Interviewer: The target is RecR, a bacterial recombination protein.
Target sequence: MTDSDICPICSSDKRDKKQIMVVENSRDMSAYEHTGKYSGVYHVLHGAISPMLGIGPDDIRLKELMARLKDDIEEVIIATNSSLEGETTATYITKLIKPLGIKVSRIASGVPVGGDIENIDEVTLLRALDGRIIL
Starting binder sequence: SSIEERIEEAKRLGEEHFERVKREEPEKFGDDTKLEIEAYYDGGNFHVDVEIENENDDDDDDDLLWLALQVRYIIMAYLRENQ

This is the structural model for those sequences.
Amino acid sequence: MTDSDICPICSSDKRDKKQIMVVENSRDMSAYEHTGKYSGVYHVLHGAISPMLGIGPDDIRLKELMARLKDDIEEVIIATNSSLEGETTATYITKLIKPLGIKVSRIASGVPVGGDIENIDEVTLLRALDGRIIL
Amino acid sequence: SSIEERIEEAKRLGEEHFERVKREEPEKFGDDTKLEIEAYYDGGNFHVDVEIENENDDDDDDDLLWLALQVRYIIMAYLRENQ
């Protein structure tokens, strides 16, 4: 879904082309798009770094992401999942991009809206409880 | 505490991997390749930062970064373990 032939979102004049949200797959992109709250463009990696599985930076579309950063990009929003692989990928991308002077941000971890608490790992639940907002 | 003991064990596992890779790939990682690990628990999350550097090697940033990523991955995998 990240090739030019199927990403009309990224080519639309209505999008803020100075913000790139990095996701692992097109399903994640669709989830963020459905919120209606994001107006930038996307970059789909088609995977995540996993030392355990032997999936390194060259096995996902990171080279393509770096090539897009030459185009006046102001912010890269890393929206990989909170899994071990997603956080590993976020760490790597941050270390590559921060020296370029581009703003890098990371989606906050939390209990997914509509998710079943029983299916959420302990670290995520504790993070959500500790970060709760008093209304 | 058991949290601090887990962090110390996780760091040892990461250091073991680092030393193993240095022995196995001396053409990429020389004796001047150094590892720094900072790890702690803030009551909700484990924070781990791994840096690997050479004194004078600009050309090996990708290899150093990849090794640092492997070390960090090992540490975090251990800390996230259910036991």
All structures and binding effects discussed here are inferred by computation, not observed in an experiment. The first substitution is R72Q, in the binder's second helix. If the binder carried it, would its binding to the target get stronger?

Designer: No, binding is predicted to stay about the same. R72 packs against the target's T91, while Q72 forms a hydrogen bond with the target's T88. Elsewhere, the binder's N45 gains a hydrogen bond to S109 and Y73 loses its packing on T88. Glutamine is uncharged but still polar, which may be why it can stand in for arginine here. The starting design remains the best design so far.

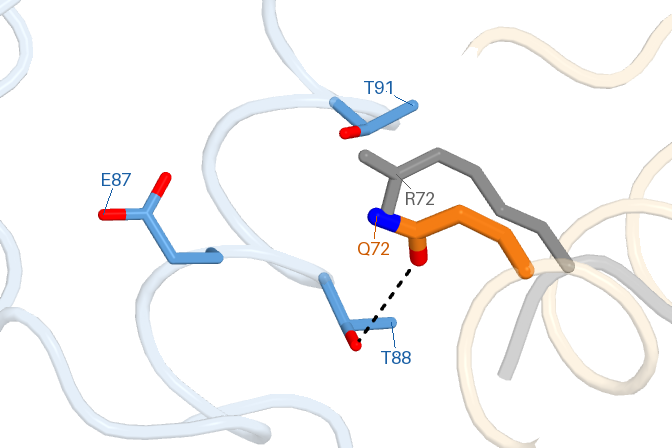
Close-up of R72Q, with the old side chain in gray, the new one in orange and the target's E87, T88 and T91 in blue. Each close-up shows one of several predicted models, with close polar atoms joined by dashes; only those that persist from model to model count as bonds in the text.

Interviewer: Next is R80I, near the end of that same helix. Does it render the binder less effective at binding the target?

Designer: Yes, less effective, according to the prediction. The side chain of R80 hydrogen-bonds to the backbone of the target's S82 and packs on L84. I80 makes no such bond and has only a slight contact with L84. Isoleucine has no polar group to offer, so the lost hydrogen bond is a likely reason. R80 stays.

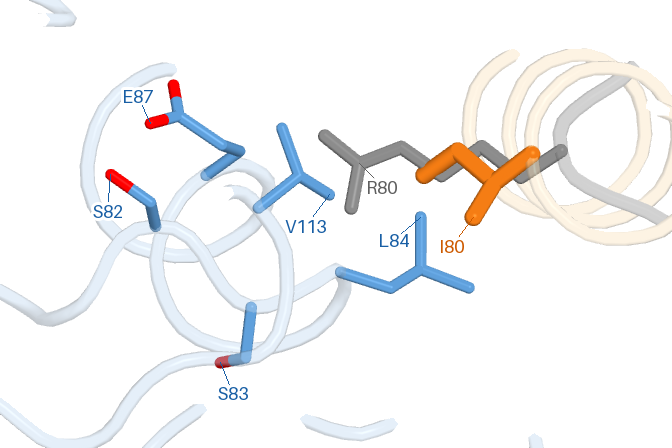
Close-up of R80I beside the target's S82, S83, L84, E87 and V113.

Interviewer: Now four substitutions together: G43R in a loop, D49S in the second strand, and R72H and Y73L in the second helix. Does this variant hold on to the target more tightly?

Designer: Seemingly not; its predicted grip loosens greatly. Before the change, D49 forms a salt bridge with the target's K95, R72 packs on T91, and Y73 packs on P51, M52, L84 and T88 while hydrogen-bonding to E85. G43 has no steady contact. The variant's placement is too uncertain to say what replaces these. Leucine has neither tyrosine's ring nor its hydroxyl, which may contribute, but the four effects can't be separated. None is kept.

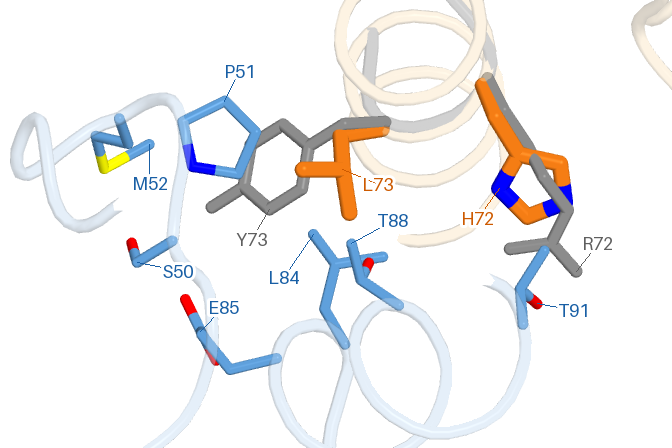
Close-up of Y73L and R72H, with the variant laid onto the earlier design's pose, near the target's P51, M52, L84, E85, T88 and T91.

Interviewer: Another group of four: V50I in the second strand, with L69I, Y73E and R80F in the second helix. Describe the change in predicted affinity.

Designer: Predicted affinity falls. V50's backbone hydrogen bond to the target's K95 gives way to a slight touch. I69 keeps T91 and Y92 but loses I49 and T88. E73 still packs on P51, M52 and L84, and bonds to the backbone of M52, but loses T88 and the bond to E85. F80 packs on L84 without R80's bond to S82. Phenylalanine's side chain can't hydrogen-bond, so that loss probably matters, though the blame is shared. The best design so far is unchanged.

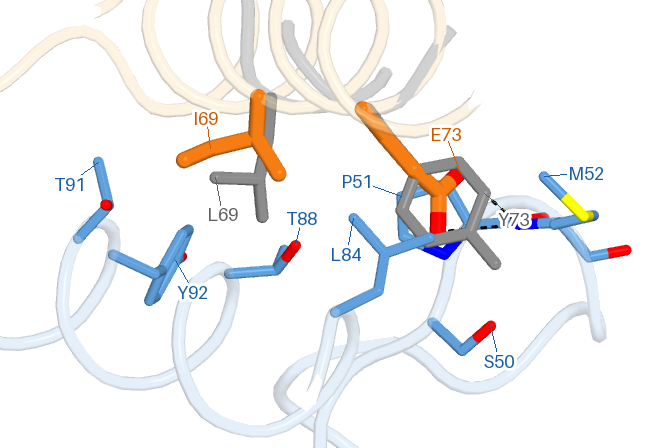
Close-up of Y73E and L69I near the target's P51, M52, L84, T88, T91 and Y92.

Interviewer: R72Q returns, this time paired with D60Y in a loop. If the binder carried both, would its binding get stronger?

Designer: No, the prediction is that binding would stay about the same. Q72 packs on the target's T91, as R72 does, and adds a hydrogen bond to it. Neither D60 nor Y60 has a steady contact. Two contacts disappear elsewhere: the binder's L69 with I49, and Y73 with T88. Those losses may offset the new bond. Neither substitution is carried forward.

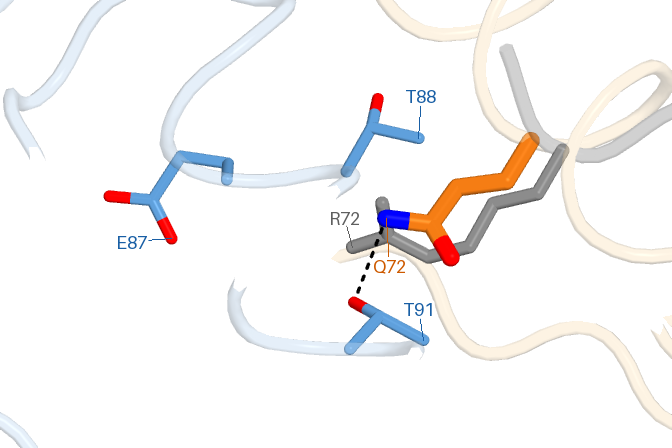
Close-up of R72Q near the target's E87, T88 and T91.

Interviewer: Consider E25D in a loop, I37V and E38S in the first strand, and R80Y in the second helix. Do they render the binder less effective?

Designer: Yes, far less effective, by prediction. E25, I37 and E38 have no steady contact with the target to lose. R80 does: its bond to the backbone of S82 and its packing on L84. The modelled position of the variant is not dependable enough to show what Y80 does instead. Losing R80's contacts may be part of the cause, but this group can't prove it. All four are dropped.

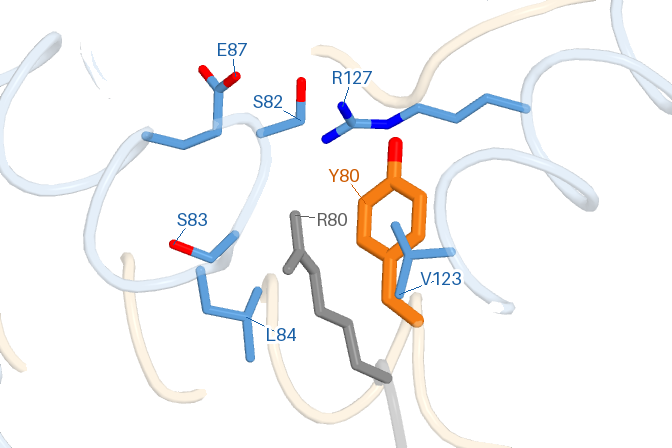
Close-up of R80Y near the target's S82, S83, L84 and E87.

Interviewer: The next variant combines N45R in the second strand with L69V, R72Q and A77K in the second helix. Does it hold on to the target more tightly?

Designer: Seemingly yes, in the prediction. R45 packs on the target's S109, where N45 has no steady contact. K77 packs on M52 and L84, where A77 only grazes L84. Q72 adds a hydrogen bond to T91 while still packing on it. There are costs: V69 keeps only Y92 from L69's contacts, and W66 loses P51. Lysine's greater reach than alanine's may help, but no single substitution earns the credit. All four are carried forward in the new best design so far.

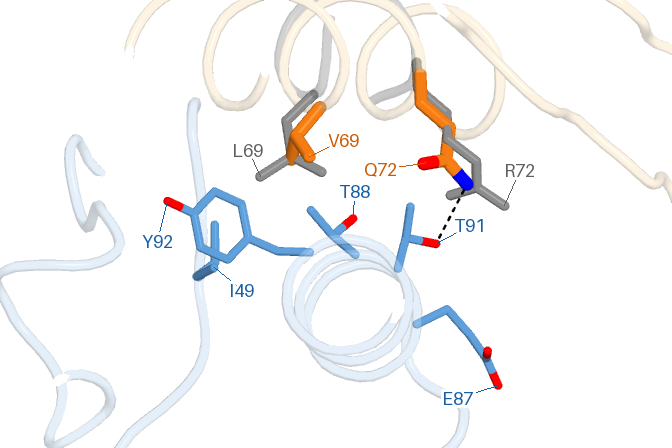
Close-up of L69V and R72Q near the target's I49, T88, T91 and Y92.

Interviewer: Onto that design go V50L and E51R in the second strand, and L65Q and Y73W in the second helix. Describe the change in predicted affinity.

Designer: Predicted affinity falls sharply. The originals all have work to do: V50's backbone bonds to the target's K95, E51 forms a salt bridge with K95, L65 packs on Y92, K95 and L96, and Y73 packs on P51, M52, L84 and T88 and bonds to E85. No trustworthy contacts can be read for the replacements. R51 would bring a positive charge towards positively charged K95, a plausible problem, though not one isolated here. The variant is set aside.

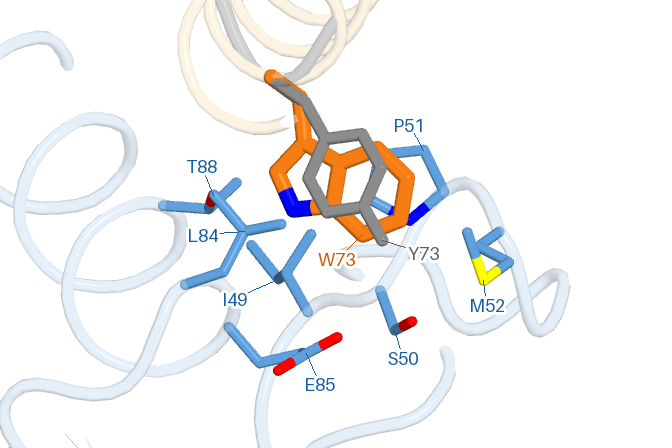
Close-up of Y73W, with the variant laid onto the earlier design's pose, near the target's P51, M52, L84, E85 and T88.

Interviewer: Two substitutions next: E4R in the first helix and E36S in the first strand. If the binder carried them, would its binding get stronger?

Designer: Yes, it is predicted to get stronger. Yet neither position has a steady contact with the target before or after, so the contacts don't explain the gain. Both substitutions remove a negative charge, but whether that matters is unclear, as is which of the two helps. Both are carried forward.

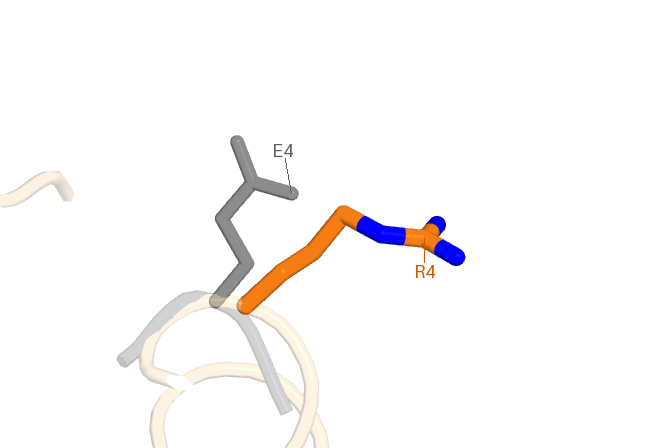
Close-up of E4R, where no target residue is close enough to be drawn.

Interviewer: Back to the second helix for R80Q alone. Does it render the binder less effective?

Designer: Yes, far less effective, the prediction says. R80's side-chain bond to the backbone of S82 is lost, and its packing on the target's L84 shrinks to a light touch. Glutamine is polar, but shorter than arginine, so it may not reach the same partners. R80 is retained.

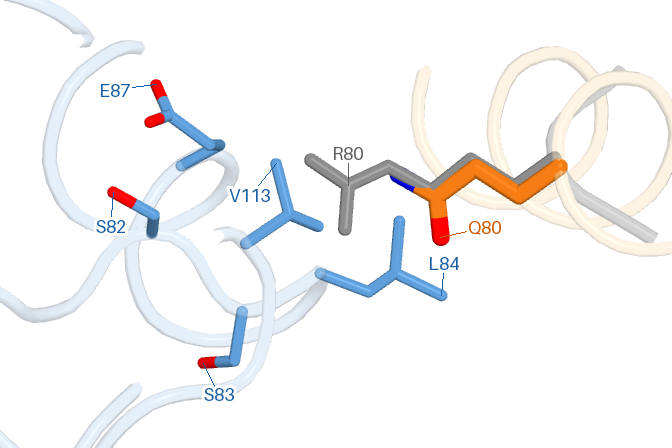
Close-up of R80Q near the target's S82, S83, L84 and E87.

Interviewer: Two positions altered earlier change again: Q72N and K77L, both in the second helix. Does this variant hold on more tightly?

Designer: Seemingly not; its predicted grip loosens. Q72 bonds to and packs on the target's T91, but N72 makes only marginal contact with it. L77 packs on M52 and L84 just as K77 does, and the binder's W66 gains packing on Y92. Asparagine is shorter than glutamine, which may explain the weaker contact at T91. The pair doesn't show how much L77 contributes, and Q72 and K77 both stay.

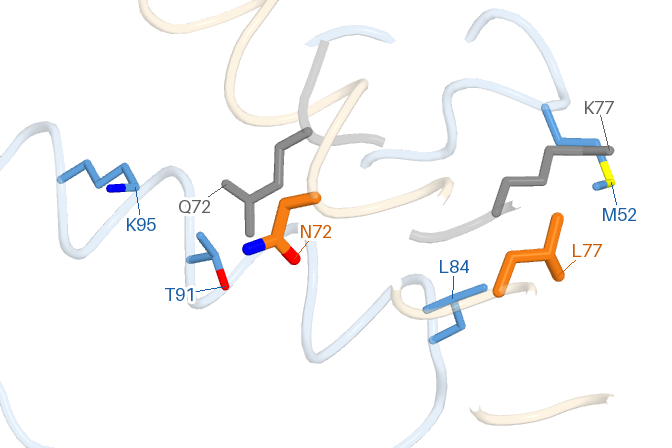
Close-up of K77L and Q72N near the target's M52, L84, T91 and K95.

Interviewer: Y73V now comes with Q70E, again in the second helix. Describe the change in predicted affinity.

Designer: Predicted affinity falls by a large margin. Y73 packs on the target's P51, M52, L84 and T88 and hydrogen-bonds to E85; V73 keeps only P51 and T88. Q70's faint contact with P51 disappears with E70, and the binder's L65 loses L96. Valine is smaller than tyrosine and has no hydroxyl, a likely contributor to the fall. The best design so far keeps Y73 and Q70.

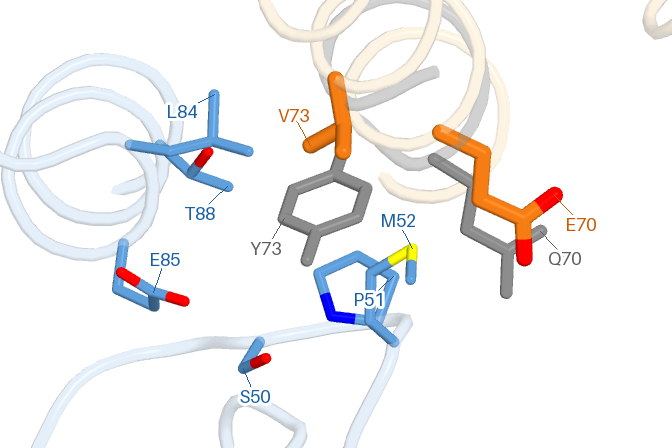
Close-up of Y73V and Q70E near the target's P51, M52, L84, E85 and T88.

Interviewer: W66M is tested alone, further up the same helix. If the binder carried it, would its binding get stronger?

Designer: No, it is predicted to weaken instead. W66 packs on the target's I49, P51, G56 and P57, whereas M66 packs on P57 alone. Methionine lacks tryptophan's broad aromatic surface, so it probably covers this patch less fully. W66 stays.

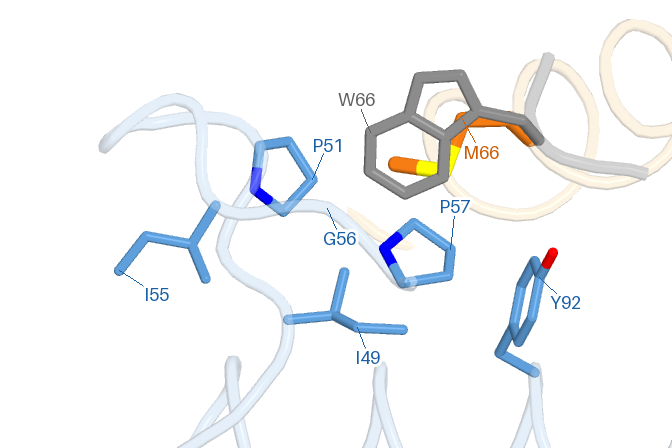
Close-up of W66M near the target's I49, P51, G56, P57 and Y92.

Interviewer: One turn of the helix earlier in the chain is L65's neighborhood, and L65I is the next single substitution. Does it render the binder less effective?

Designer: No, more effective, by prediction. I65 packs on the same target residues as L65: Y92, K95 and L96. Elsewhere the binder's W66 gains packing on Y92, while D49 loses its salt bridge with K95 and Y73 its hydrogen bond to E85. This mix of gains and losses doesn't clearly explain the improvement. L65I is carried forward.

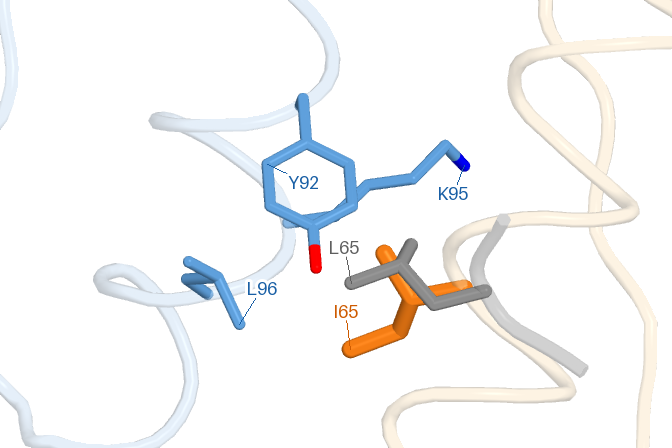
Close-up of L65I near the target's Y92, K95 and L96.

Interviewer: Next come D62E and E81L, towards opposite ends of the second helix. Does this variant hold on to the target more tightly?

Designer: Seemingly not; the prediction has its grip loosening. D62 lightly touches the target's L96, and E62 lightly touches both L96 and Y92. Position 81 has no steady contact either way. The salt bridge between the binder's D49 and K95 even returns, so the contacts don't account for the loss. Neither substitution is kept.

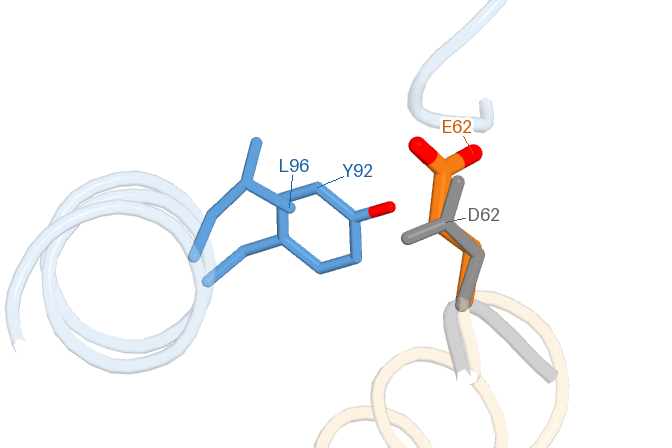
Close-up of D62E near the target's Y92 and L96.

Interviewer: E51P in the second strand is paired with D62S in the second helix. Describe the change in predicted affinity.

Designer: Predicted affinity falls steeply. E51's salt bridge with the target's K95 is reduced to a slight touch by P51. At position 62, the faint contact moves from L96 to Y92. Proline carries no charge to pair with K95, so the lost salt bridge is a reasonable suspect, though D62S changes too. E51 and D62 remain.

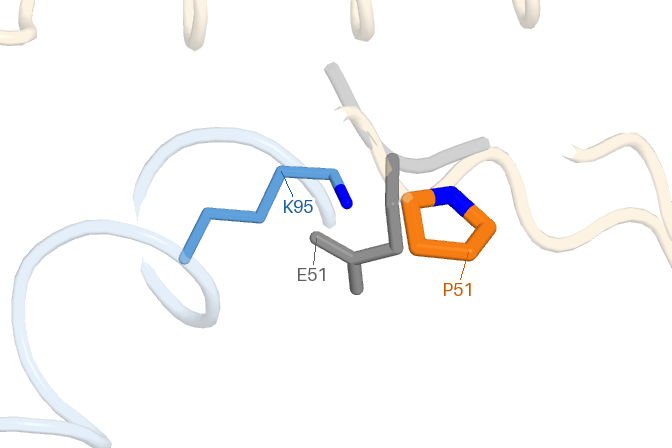
Close-up of E51P near the target's K95.

Interviewer: This variant restores three starting residues through R45N, V69L and K77A, and adds R80Y. If the binder carried all four, would its binding get stronger?

Designer: No, it is predicted to weaken a great deal. At stake are R45's light touch on the target's S109, V69's packing on T91 and Y92, K77's packing on M52 and L84, and R80's bond to the backbone of S82 plus packing on L84. The model gives no reliable picture of the new contacts. Alanine is much smaller than lysine and may leave M52 and L84 less covered, but the loss belongs to the whole group. None is adopted.

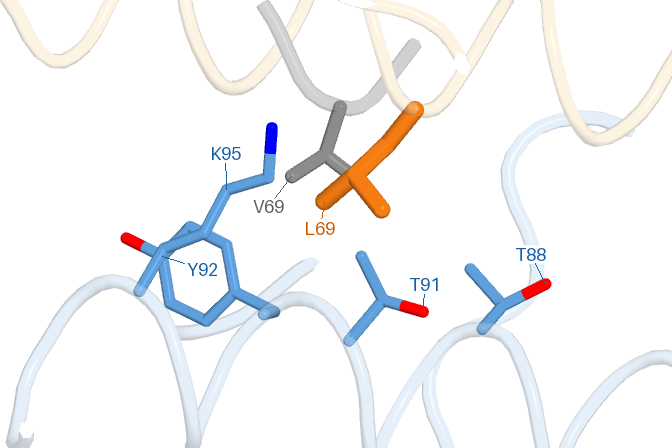
Close-up of V69L near the target's T88, T91, Y92 and K95.

Interviewer: Position 65 is revisited with I65M. Does it render the binder less effective?

Designer: Yes, far less effective, as predicted. M65 still packs on the target's Y92, K95 and L96. The visible shift is in the binder's W66, which gains P51 but loses Y92. That exchange doesn't explain so large a drop; the contacts alone leave it open. I65 stays.

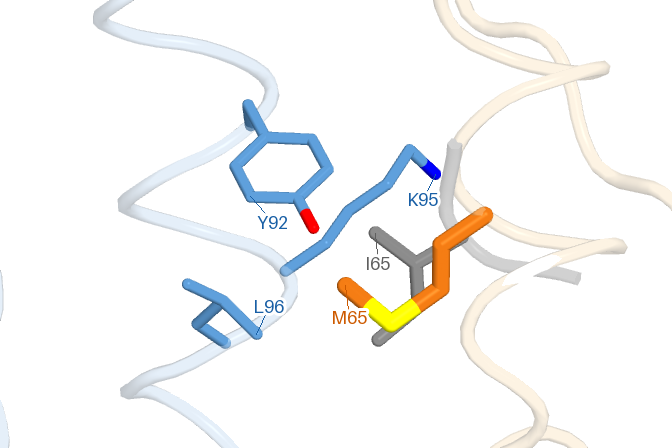
Close-up of I65M near the target's Y92, K95 and L96.

Interviewer: Finally, W66F and R80E are combined in the second helix. Does this variant hold on more tightly?

Designer: Seemingly not; its predicted grip loosens. F66 keeps the target's G56 and P57 but loses I49 and Y92. E80 loses the bond to S82's backbone and hardly reaches L84. Gains elsewhere, V69 packing on T88 and Y73 packing on and bonding to E85, don't rescue it. Phenylalanine is smaller than tryptophan, which may explain its narrower coverage, but the two effects remain joined. Both are left out.

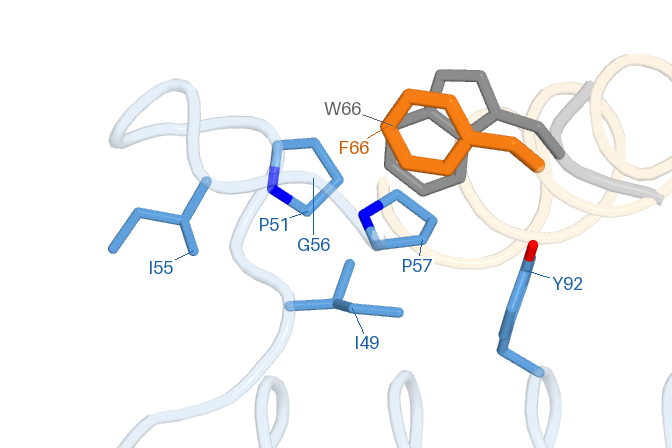
Close-up of W66F near the target's I49, G56, P57 and Y92.

Interviewer: Which design is the overall best?

Designer: It is the one carrying E4R, E36S, N45R, L65I, L69V, R72Q and A77K. Its predicted binding is far stronger than the starting design's, and its modelled interface is confident.
Final binder sequence: SSIRERIEEAKRLGEEHFERVKREEPEKFGDDTKLSIEAYYDGGRFHVDVEIENENDDDDDDDLIWLAVQVQYIIMKYLRENQ

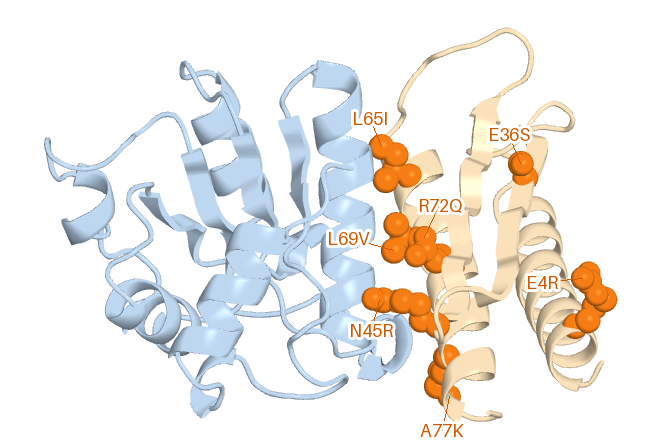
The whole final complex, with the target in pale blue, the binder in pale orange and the side chains that differ from the start as orange spheres.

Interviewer: What does this target want from a binder?

Designer: The predictions favor a second helix that covers a largely nonpolar surface, with polar contacts around it. W66 needs a broad aromatic side chain for the target's I49, G56, P57 and Y92: methionine alone does worse, and phenylalanine does worse alongside R80E. Y73 covers P51, M52, L84 and T88. Valine, leucine, glutamate and tryptophan all appear in weaker variants there, though always with other changes.

At position 65, isoleucine is favored over leucine, and methionine is much worse, even though all three pack on Y92, K95 and L96. A matching contact list doesn't guarantee matching affinity. V69 works in the best design against T91 and Y92, but its own contribution is never isolated.

R80 should stay arginine, to bond with S82's backbone and pack on L84. Isoleucine and glutamine each lose predicted strength alone, and the other replacements fall within weaker groups. Q72 suits T91, but replacing arginine with it changes little by itself; asparagine looks less suitable, with the doubt that K77L came too. K77 packs on M52 and L84, and its advantage over alanine is likewise seen only in groups.

In the second strand, keep E51's negative charge facing K95; arginine and proline both occur in much weaker variants. V50 also bonds to K95 through its backbone, and the groups replacing it do worse. D49's salt bridge seems less essential, since the best design does without it. Above all, avoid trimming W66 or replacing R80, and test grouped substitutions separately before crediting any one of them.